A worked example: fitting an antibody to a phage recombinase from Methanococcus maripaludis

The target was a phage recombinase of the RecA/RadA family, a group of proteins that pair and exchange DNA strands. The sequence used may be a single domain of it.

Target sequence: MSVPPISGTLPTAQAPNTLVQLSSGNIVPATAGTTPVIQGILSPSGTKDEDGNIAAGTMANMEWFGVQIVKIKDGETIVAGDLINADPTTFEAIKDNVNGVFEVVRVRGSYADVWFK

The binder was an antibody Fv, made of a heavy and a light variable domain, with each chain numbered sequentially.

Starting design: VH: EVQLQESGPSLVKPSQTLSLTCSVTGDSISSGYWSWIRKFPGNKLEYMGYISKGGRSYYHPSLKSRISITRDTSKNQYYLQLNSVTTEDTATYYCARIYDDYWGQGTSVTVSS VL: DIVLTQSPATLSVTPGDSVSLSCRASQSVLAGLHWYQQKSHESPRLLIKYSDILESGIPSRFSGSGSGTDFTLSINSVETEDFGMYFCQQVIGNIRTFGGGTKLEIK

A model of the two together, with the target as the first chain:
Amino acid sequence: MSVPPISGTLPTAQAPNTLVQLSSGNIVPATAGTTPVIQGILSPSGTKDEDGNIAAGTMANMEWFGVQIVKIKDGETIVAGDLINADPTTFEAIKDNVNGVFEVVRVRGSYADVWFK
Amino acid sequence: EVQLQESGPSLVKPSQTLSLTCSVTGDSISSGYWSWIRKFPGNKLEYMGYISKGGRSYYHPSLKSRISITRDTSKNQYYLQLNSVTTEDTATYYCARIYDDYWGQGTSVTVSS
Amino acid sequence: DIVLTQSPATLSVTPGDSVSLSCRASQSVLAGLHWYQQKSHESPRLLIKYSDILESGIPSRFSGSGSGTDFTLSINSVETEDFGMYFCQQVIGNIRTFGGGTKLEIK
Repeated sequence: MSVPPISGTLPTAQAPNTLVQLSSGNIVPATAGTTPVIQGILSPSGTKDEDGNIAAGTMANMEWFGVQIVKIKDGETIVAGDLINADPTTFEAIKDNVNGVFEVVRVRGSYADVWFK
Repeated sequence: EVQLQESGPSLVKPSQTLSLTCSVTGDSISSGYWSWIRKFPGNKLEYMGYISKGGRSYYHPSLKSRISITRDTSKNQYYLQLNSVTTEDTATYYCARIYDDYWGQGTSVTVSS
Repeated sequence: DIVLTQSPATLSVTPGDSVSLSCRASQSVLAGLHWYQQKSHESPRLLIKYSDILESGIPSRFSGSGSGTDFTLSINSVETEDFGMYFCQQVIGNIRTFGGGTKLEIK
């Protein structure tokens, strides 16, 4: 039983497996901080630019339900059971058990499996 | 707390190279996207370019032939080099991190004989 | 090349007035437009991201709207600290570009 991703246009290039939200039918970076807005991850299935980012101005997909793979910001120490927030510049997962919004199920190297309910 | 500070000469002669340094504290420049922006007399802003966390640089097309943005991760600094300057390059130069709102205070550069 | 045209160039108002500032793009930038404020002798300050997302810490009297080529920054009941320059910035391309700016000044 699978839930389809949400498609939208991506105004600015962003790395796959990083945190996003919807705004006016576009997929844009998540809002970080003490009142985060995180709705899913940017699917790696989109068109990539020369840096490996999902290319600006293209149709992209947000994975928004179930266990999704999120890139962890380099240097973060995250374990299963932690809550995550978005890094304000890379939109990778950072540990935030105070303001974070989704639970880490497991960690695999530089990536976390995060449960989007 | 992330802080950015520009440094470099305040006066450069025409045809010379302008070299500026942005010193960053509070985060690693290997994480994030780091830009140079300038403000001309008359309150016009120009986005000059940036260096990505992977070390690749991107430049405004009008400057591409004479601009270079580089970094030194061991010093946590990134640099602007602008070749063959003219009086039209007189501006306040800012370093800034992309995606959030951290800017240096700006440094005034005059290009004059 | 994406050109952003801001109008008016100067807007003179009395504190308490509500105002709208326009930014038009030469081609669609989707919702990829930011708004900045810059007061004299200060660095630019981000107000609005991606057309209509208010930056944290920015007063709710600021709002943004638009998509594609036509964008508006609205200030509901201008306060004395709001006077200064306002710039739109497109963020869809590899290189961002700024509009020419609107000066908001006291009447």

Every structure and every effect on binding described here came from a structure prediction model's scoring of the interface; nothing was measured.

In the modelled starting complex, the heavy chain covered an acidic loop and a neighboring strand of the target. Heavy Arg56 formed a salt bridge with target Asp51, and heavy Tyr58 hydrogen-bonded to the same residue. Heavy Asp27 paired with target Lys73, and heavy Lys53 with target Glu92. Heavy Arg97 and Tyr99 lay against target Thr89, and Tyr99 also reached Phe91. The light chain sat on a smoother patch. Light Leu30 and Ile92 rested on target Pro11, light Tyr50 covered Thr12, Val28 and Pro29, and light Asp52 hydrogen-bonded to Ser23 and Ser24. The backbone of light Val91 hydrogen-bonded to Thr12. This design was the first template, and each variant below was compared with the best design up to that point.

The first variant combined two changes, heavy glycine 32 to threonine and light aspartate 52 to tyrosine. Gly32 only grazed target Thr89 and Thr90, while Asp52 held Ser23 and Ser24. Relative to the template, the pair was predicted to make the binder a much poorer binder of the target. The model could no longer place the antibody with confidence, so no new contacts could be read. The bulk of tyrosine, where a small acid had met two serines, may have contributed, but the changes were not separated. The template stayed as it was.

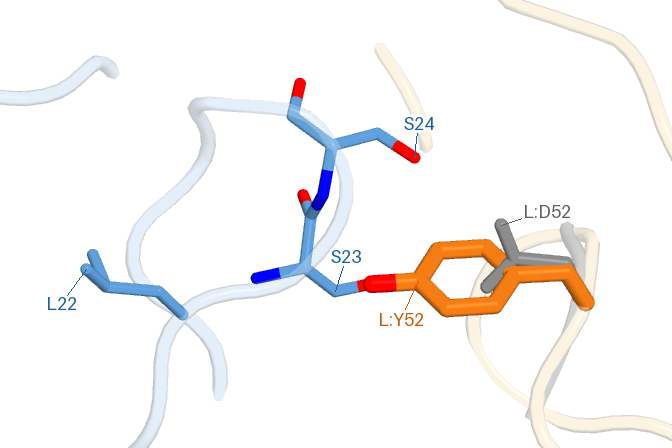
Light aspartate 52 to tyrosine, with the old side chain gray, the new one orange and target Leu22, Ser23 and Ser24 blue; the variant is laid onto the earlier design's pose. Here and below, any dashes link polar atoms that lie close in one sampled model; the text goes by what most predictions agree on, which may be fewer bonds.

The next variant changed heavy arginine 56 to lysine and heavy aspartate 100 to tryptophan. Arg56 packed against target Asp51 and formed a salt bridge with it; Asp100 made only slight contact with Pro88 and Thr89. Our model suggested that this pair strongly hinders recognition of the target. The predicted placement became unreliable. Lysine keeps the positive charge of arginine, so the large tryptophan is one possible culprit, though the pair cannot settle it. The template was kept.

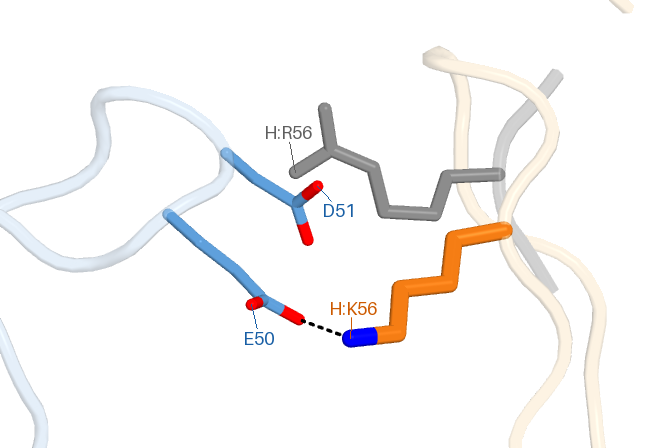
Heavy arginine 56 to lysine, beside target Glu50 and Asp51.

Two changes came next, heavy tyrosine 99 to asparagine and light aspartate 52 to valine. Tyr99 packed on target Thr89 and Phe91, and Asp52 hydrogen-bonded to Ser23 and Ser24. For this binder, the combination was predicted to hinder binding badly. Again no trustworthy pose emerged. Valine has no polar side-chain group to offer the serines, which may be part of the reason. The template did not change.

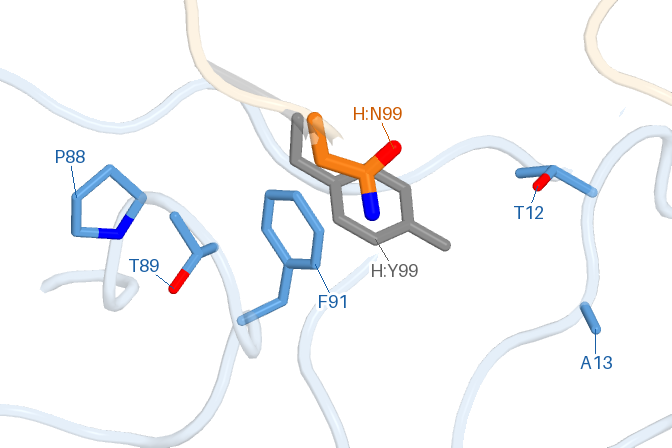
Heavy tyrosine 99 to asparagine, near target Thr12, Ala13, Pro88, Thr89 and Phe91, with the variant laid onto the earlier design's pose.

Heavy tyrosine 99 was then changed alone, to aspartate. The tyrosine's contacts were those just described, with Thr89 and Phe91. Swapped into the template, the change was predicted to impair binding to the target severely. The model lost confidence in how the two proteins met. Aspartate is small and charged, and probably could not replace the aromatic surface that had lain against Phe91. The variant was set aside.

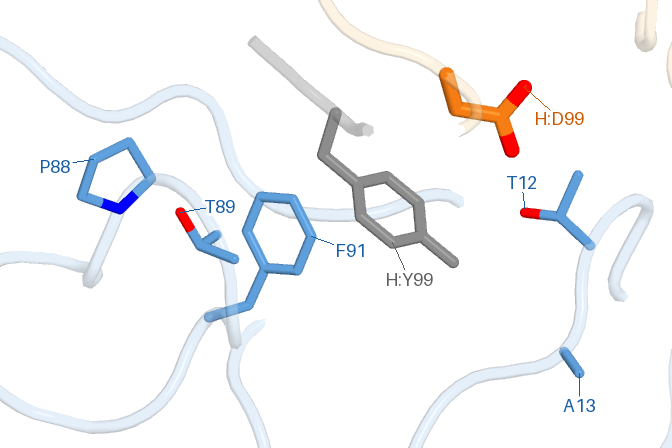
Heavy tyrosine 99 to aspartate, near target Thr12, Ala13, Pro88, Thr89 and Phe91.

The following variant paired heavy arginine 56 to lysine with light glycine 32 to aspartate. Arg56 held target Asp51 through its salt bridge, and Gly32 lightly touched Pro11. Relative to the template, the two changes were predicted to make a far poorer binder of the target. No dependable arrangement was found. A charged aspartate beside nonpolar Pro11 is a plausible problem, but the share of each change is unknown. The template remained.

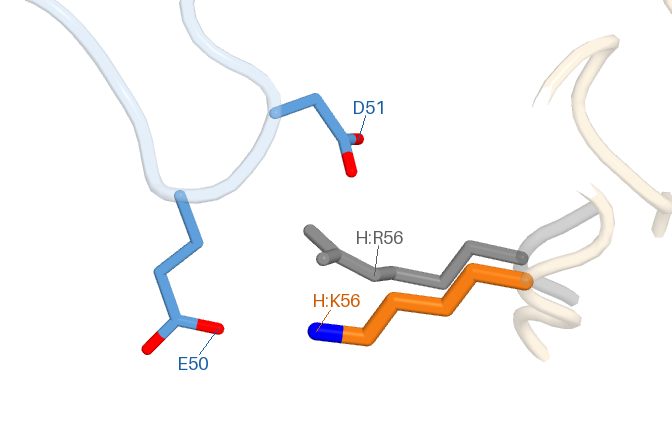
Heavy arginine 56 to lysine, beside target Glu50 and Asp51, with the variant laid onto the earlier design's pose.

Next came heavy serine 31 to alanine with heavy arginine 97 to asparagine. Ser31 made marginal contact with target Lys73 and Thr90, while Arg97 packed on Thr89. Our model suggested that the pair greatly hinders recognition of the target. The pose could not be trusted. Asparagine is shorter than arginine and may have covered Thr89 less well, although the serine change was present too. The template was unchanged.

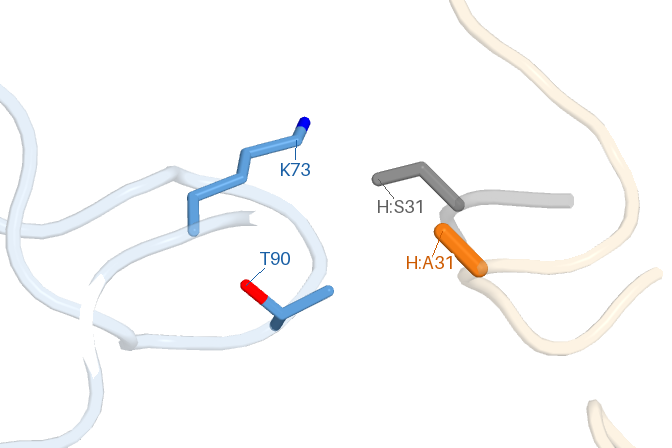
Heavy serine 31 to alanine, near target Lys73 and Thr90.

A further variant changed heavy tyrosine 58 to glycine and light tyrosine 50 to arginine. Tyr58 hydrogen-bonded to target Asp51, and Tyr50 packed on Thr12, Val28 and Pro29. For this binder, the pair was predicted to hinder binding by a wide margin. The complex was no longer modelled with confidence. Glycine has no side chain with which to bond to Asp51, and arginine brings charge to a largely nonpolar patch; either could have mattered. The template carried on.

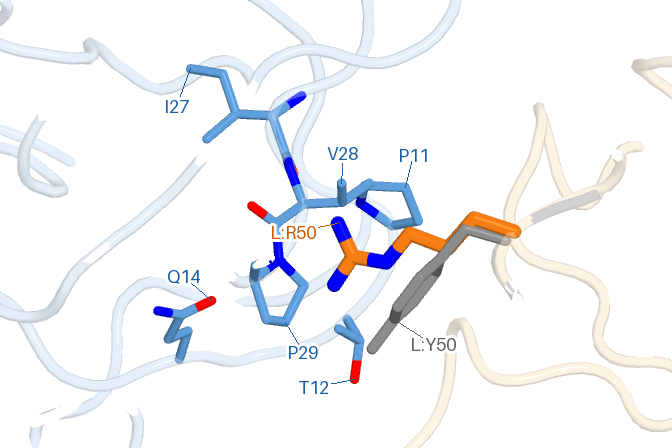
Light tyrosine 50 to arginine, near target Pro11, Thr12, Gln14, Ile27, Val28 and Pro29, with the variant laid onto the earlier design's pose.

Heavy tyrosine 33 to serine was then combined with light aspartate 52 to phenylalanine. Tyr33 just reached target Thr89, and Asp52 bonded to Ser23 and Ser24. Swapped into the template, the two changes were predicted to impair binding to the target heavily. The docking again became uncertain. Phenylalanine is bulky and cannot hydrogen-bond through its side chain, a likely poor match for two serines, but the partner change leaves this unproven. The template stood.

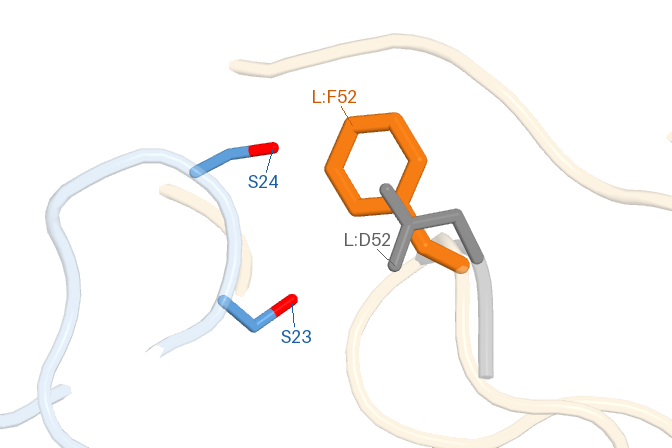
Light aspartate 52 to phenylalanine, beside target Ser23 and Ser24.

Heavy tyrosine 99 to asparagine returned, this time alone. The tyrosine still packed on target Thr89 and Phe91. Relative to the template, the change was predicted to make the binder a much poorer binder of the target. Here the new contacts could be read: Asn99 hydrogen-bonded to the backbone of Thr89 and still packed on Phe91, while light Tyr50 lost its packing on Thr12. The smaller side chain probably filled the space less well, yet the contacts alone hardly account for so large a drop. The template was retained.

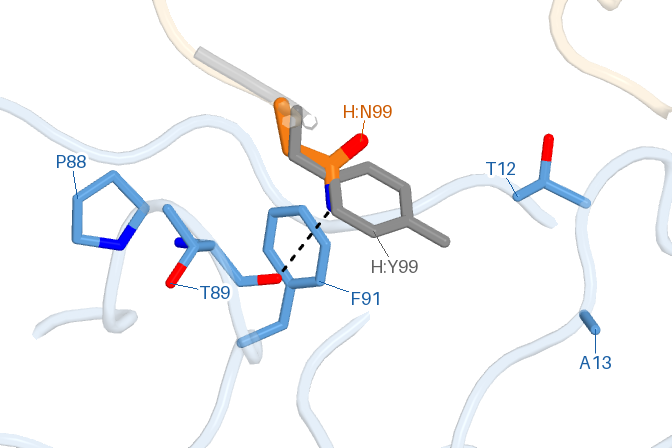
Heavy tyrosine 99 to asparagine, near target Thr12, Ala13, Pro88, Thr89 and Phe91.

The next variant changed light asparagine 94 to lysine. Asn94 had no lasting contact with the target. Our model suggested that this change strongly enhances recognition of the target. Lys94 formed salt bridges with target Asp49 and Asp51. A positive charge facing an acidic loop is the likely reason. This variant became the new template.

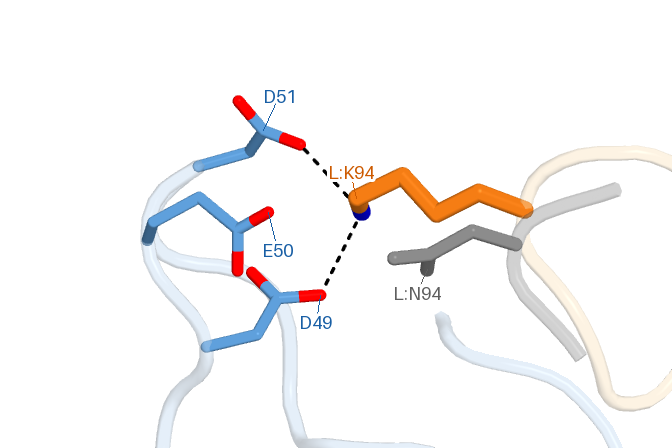
Light asparagine 94 to lysine, near target Asp49, Glu50 and Asp51.

On that template, light aspartate 52 was changed to asparagine and light isoleucine 92 to phenylalanine. Asp52 hydrogen-bonded to target Ser23 and Ser24, and Ile92 packed on Pro11. For this binder, the pair was predicted to help binding clearly. Asn52 kept both serine contacts, while Phe92 covered Ala56 and Gly57 as well as Pro11. Light Ala31 also came to rest on Pro11, though heavy Arg56 lost its salt bridge with Asp51. The wider nonpolar surface of phenylalanine may explain the gain, but the changes were not tested apart. Both were carried forward.

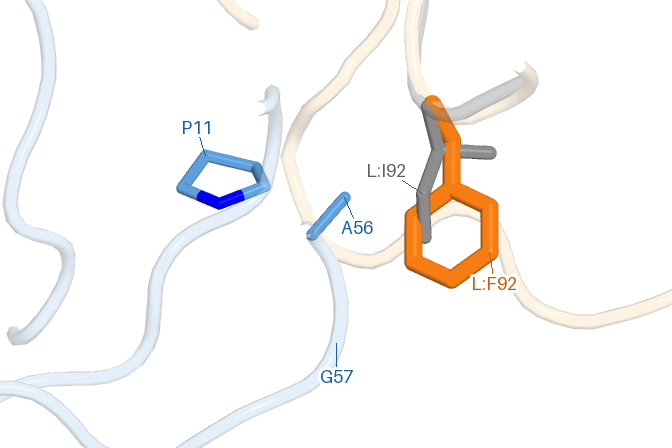
Light isoleucine 92 to phenylalanine, near target Pro11, Ala56 and Gly57.

The next pair was heavy tyrosine 99 to leucine and light valine 29 to threonine. Tyr99 packed on target Thr89 and Phe91, and Val29 scarcely met Pro11. Swapped into the template, the changes were predicted to impair binding to the target greatly. Leu99 kept Phe91 but not Thr89, Thr29 touched Pro11 as faintly as before, and light Ile53 lost its packing on Ser23. Leucine lacks the tyrosine's ring and hydroxyl, which may have weakened the fit. The template was kept.

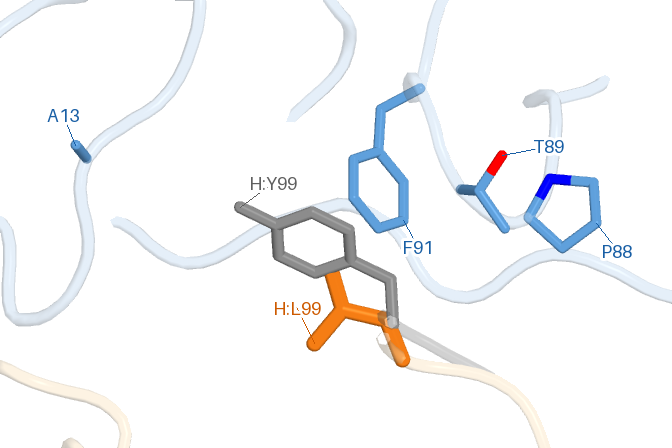
Heavy tyrosine 99 to leucine, near target Ala13, Pro88, Thr89 and Phe91.

Heavy tyrosine 58 to asparagine was then joined with light valine 91 to asparagine. Tyr58 packed on and hydrogen-bonded to target Asp51; the backbone of Val91 hydrogen-bonded to Thr12. Relative to the template, the pair was predicted to make a far poorer binder of the target. Asn58 had no steady contact, Asn91 packed on Thr12 without the backbone bond, and light Lys94 lost its salt bridge with Asp49. Light Leu30 gained contact with Thr9. The shorter Asn58 probably could not reach Asp51, though its share of the loss is unknown. The template did not move.

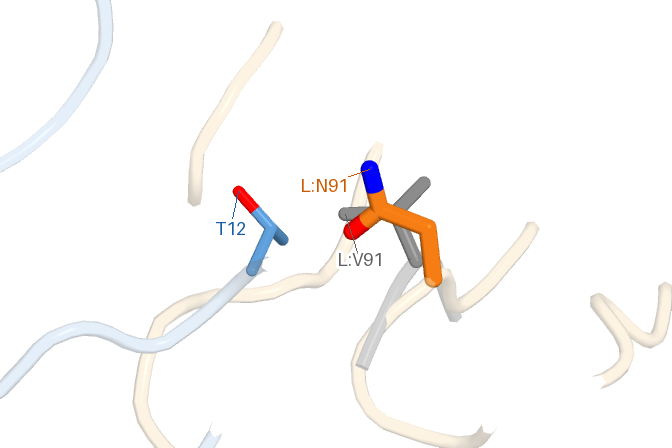
Light valine 91 to asparagine, beside target Thr12.

A single change followed, light alanine 31 to serine. Ala31 packed on target Pro11. Our model suggested that the change does not noticeably affect recognition of the target. Ser31 hydrogen-bonded to Asn26 instead, while heavy Asp100 gained contact with Pro88 and light Leu30 with Thr9. The new polar contact may simply have offset the lost packing. With no gain predicted, the template stayed.

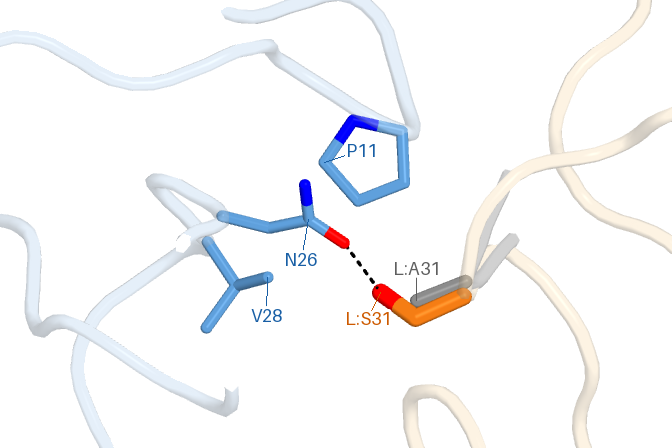
Light alanine 31 to serine, near target Pro11, Asn26 and Val28.

Heavy tyrosine 99 to asparagine was tried once more, now on the improved template. The tyrosine packed on target Thr89 and Phe91 as before. For this binder, the change was now predicted to be roughly binding-neutral. Asn99 packed on both residues and hydrogen-bonded to the backbone of Thr89. Against that, light Ile53 lost Ser23, and heavy Lys53 and Arg97 came near the like charges of target Lys71 and Lys73. These gains and losses may have balanced. The template was left alone.

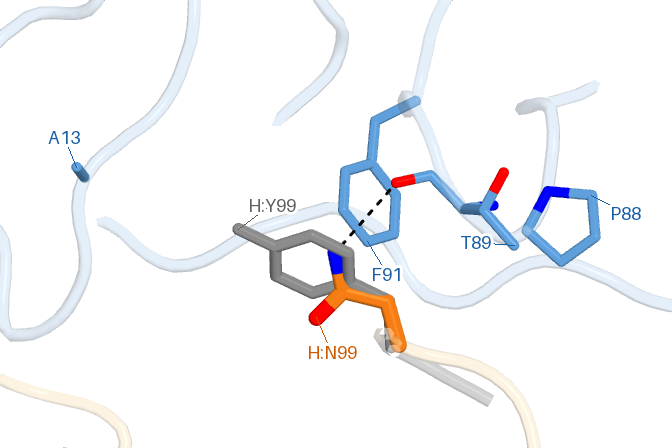
Heavy tyrosine 99 to asparagine, near target Ala13, Pro88, Thr89 and Phe91.

Another variant changed heavy glycine 54 to arginine and heavy arginine 56 to histidine. Gly54 had no steady contact, while Arg56 packed on target Glu50 and formed a salt bridge with it. Swapped into the template, the pair was predicted to boost binding to the target clearly. Arg54 packed on Asp51 and hydrogen-bonded to the backbone of Glu50 and Asp51. His56 packed on both residues and hydrogen-bonded to Asp51. Heavy Tyr33 gained a hydrogen bond to Asn53 and heavy Ser52 one to Asp51, while light Lys94 lost its salt bridge with Asp51. Placing a positively charged arginine beside the acidic loop probably helped, but the two changes were not separated. This variant became the template.

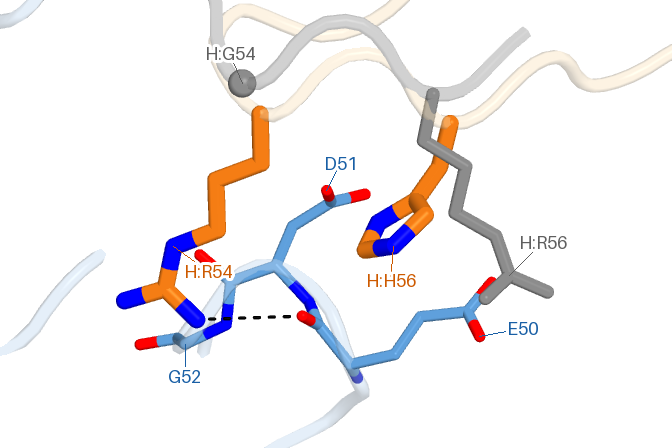
Heavy glycine 54 to arginine and heavy arginine 56 to histidine, near target Glu50, Asp51 and Gly52.

That was the best design overall, predicted to bind far better than the starting one. It carried Arg54 and His56 in the heavy chain, and Asn52, Phe92 and Lys94 in the light chain.

Final design: VH: EVQLQESGPSLVKPSQTLSLTCSVTGDSISSGYWSWIRKFPGNKLEYMGYISKRGHSYYHPSLKSRISITRDTSKNQYYLQLNSVTTEDTATYYCARIYDDYWGQGTSVTVSS VL: DIVLTQSPATLSVTPGDSVSLSCRASQSVLAGLHWYQQKSHESPRLLIKYSNILESGIPSRFSGSGSGTDFTLSINSVETEDFGMYFCQQVFGKIRTFGGGTKLEIK

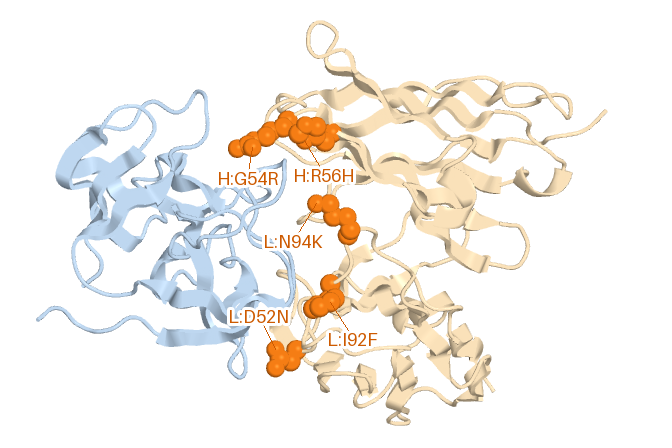
The whole final complex, with the target pale blue, the binder pale orange and the side chains that differ from the start shown as orange spheres.

Taken together, the predictions favor a binder that meets this target in two ways. Around the acidic loop, Asp49 to Asp51, they favor positive and hydrogen-bonding side chains. Light Lys94 is the clearest case, since it was tested alone. Heavy Arg54 with His56 is a promising pair whose shares are unknown, and heavy Tyr58 looks worth keeping, because both variants that replaced it fared badly, each alongside another change.

Around Pro11, the predictions favor nonpolar surface: light Leu30 and a broad aromatic at light 92, although Phe92 arrived together with Asn52. Light 31 tolerated either alanine or serine. Light Tyr50 suits the neighboring Thr12, Val28 and Pro29, and its one replacement, a charged arginine, failed in company. At light 52, facing Ser23 and Ser24, a short polar side chain is favored; tyrosine, valine and phenylalanine all appeared in much poorer variants, though never alone.

Heavy 99 calls for more caution. Tyrosine is the safe choice beside Thr89 and Phe91, and aspartate is best avoided, but asparagine went from strongly unfavorable to neutral once the rest of the interface had improved. A change rejected on a weak template may therefore deserve a second look on a stronger one. Heavy Asp27 with Lys73, and heavy Lys53 with Glu92, completed the modelled interface as opposite-charge pairs, but neither binder residue was varied, so their importance remains an expectation.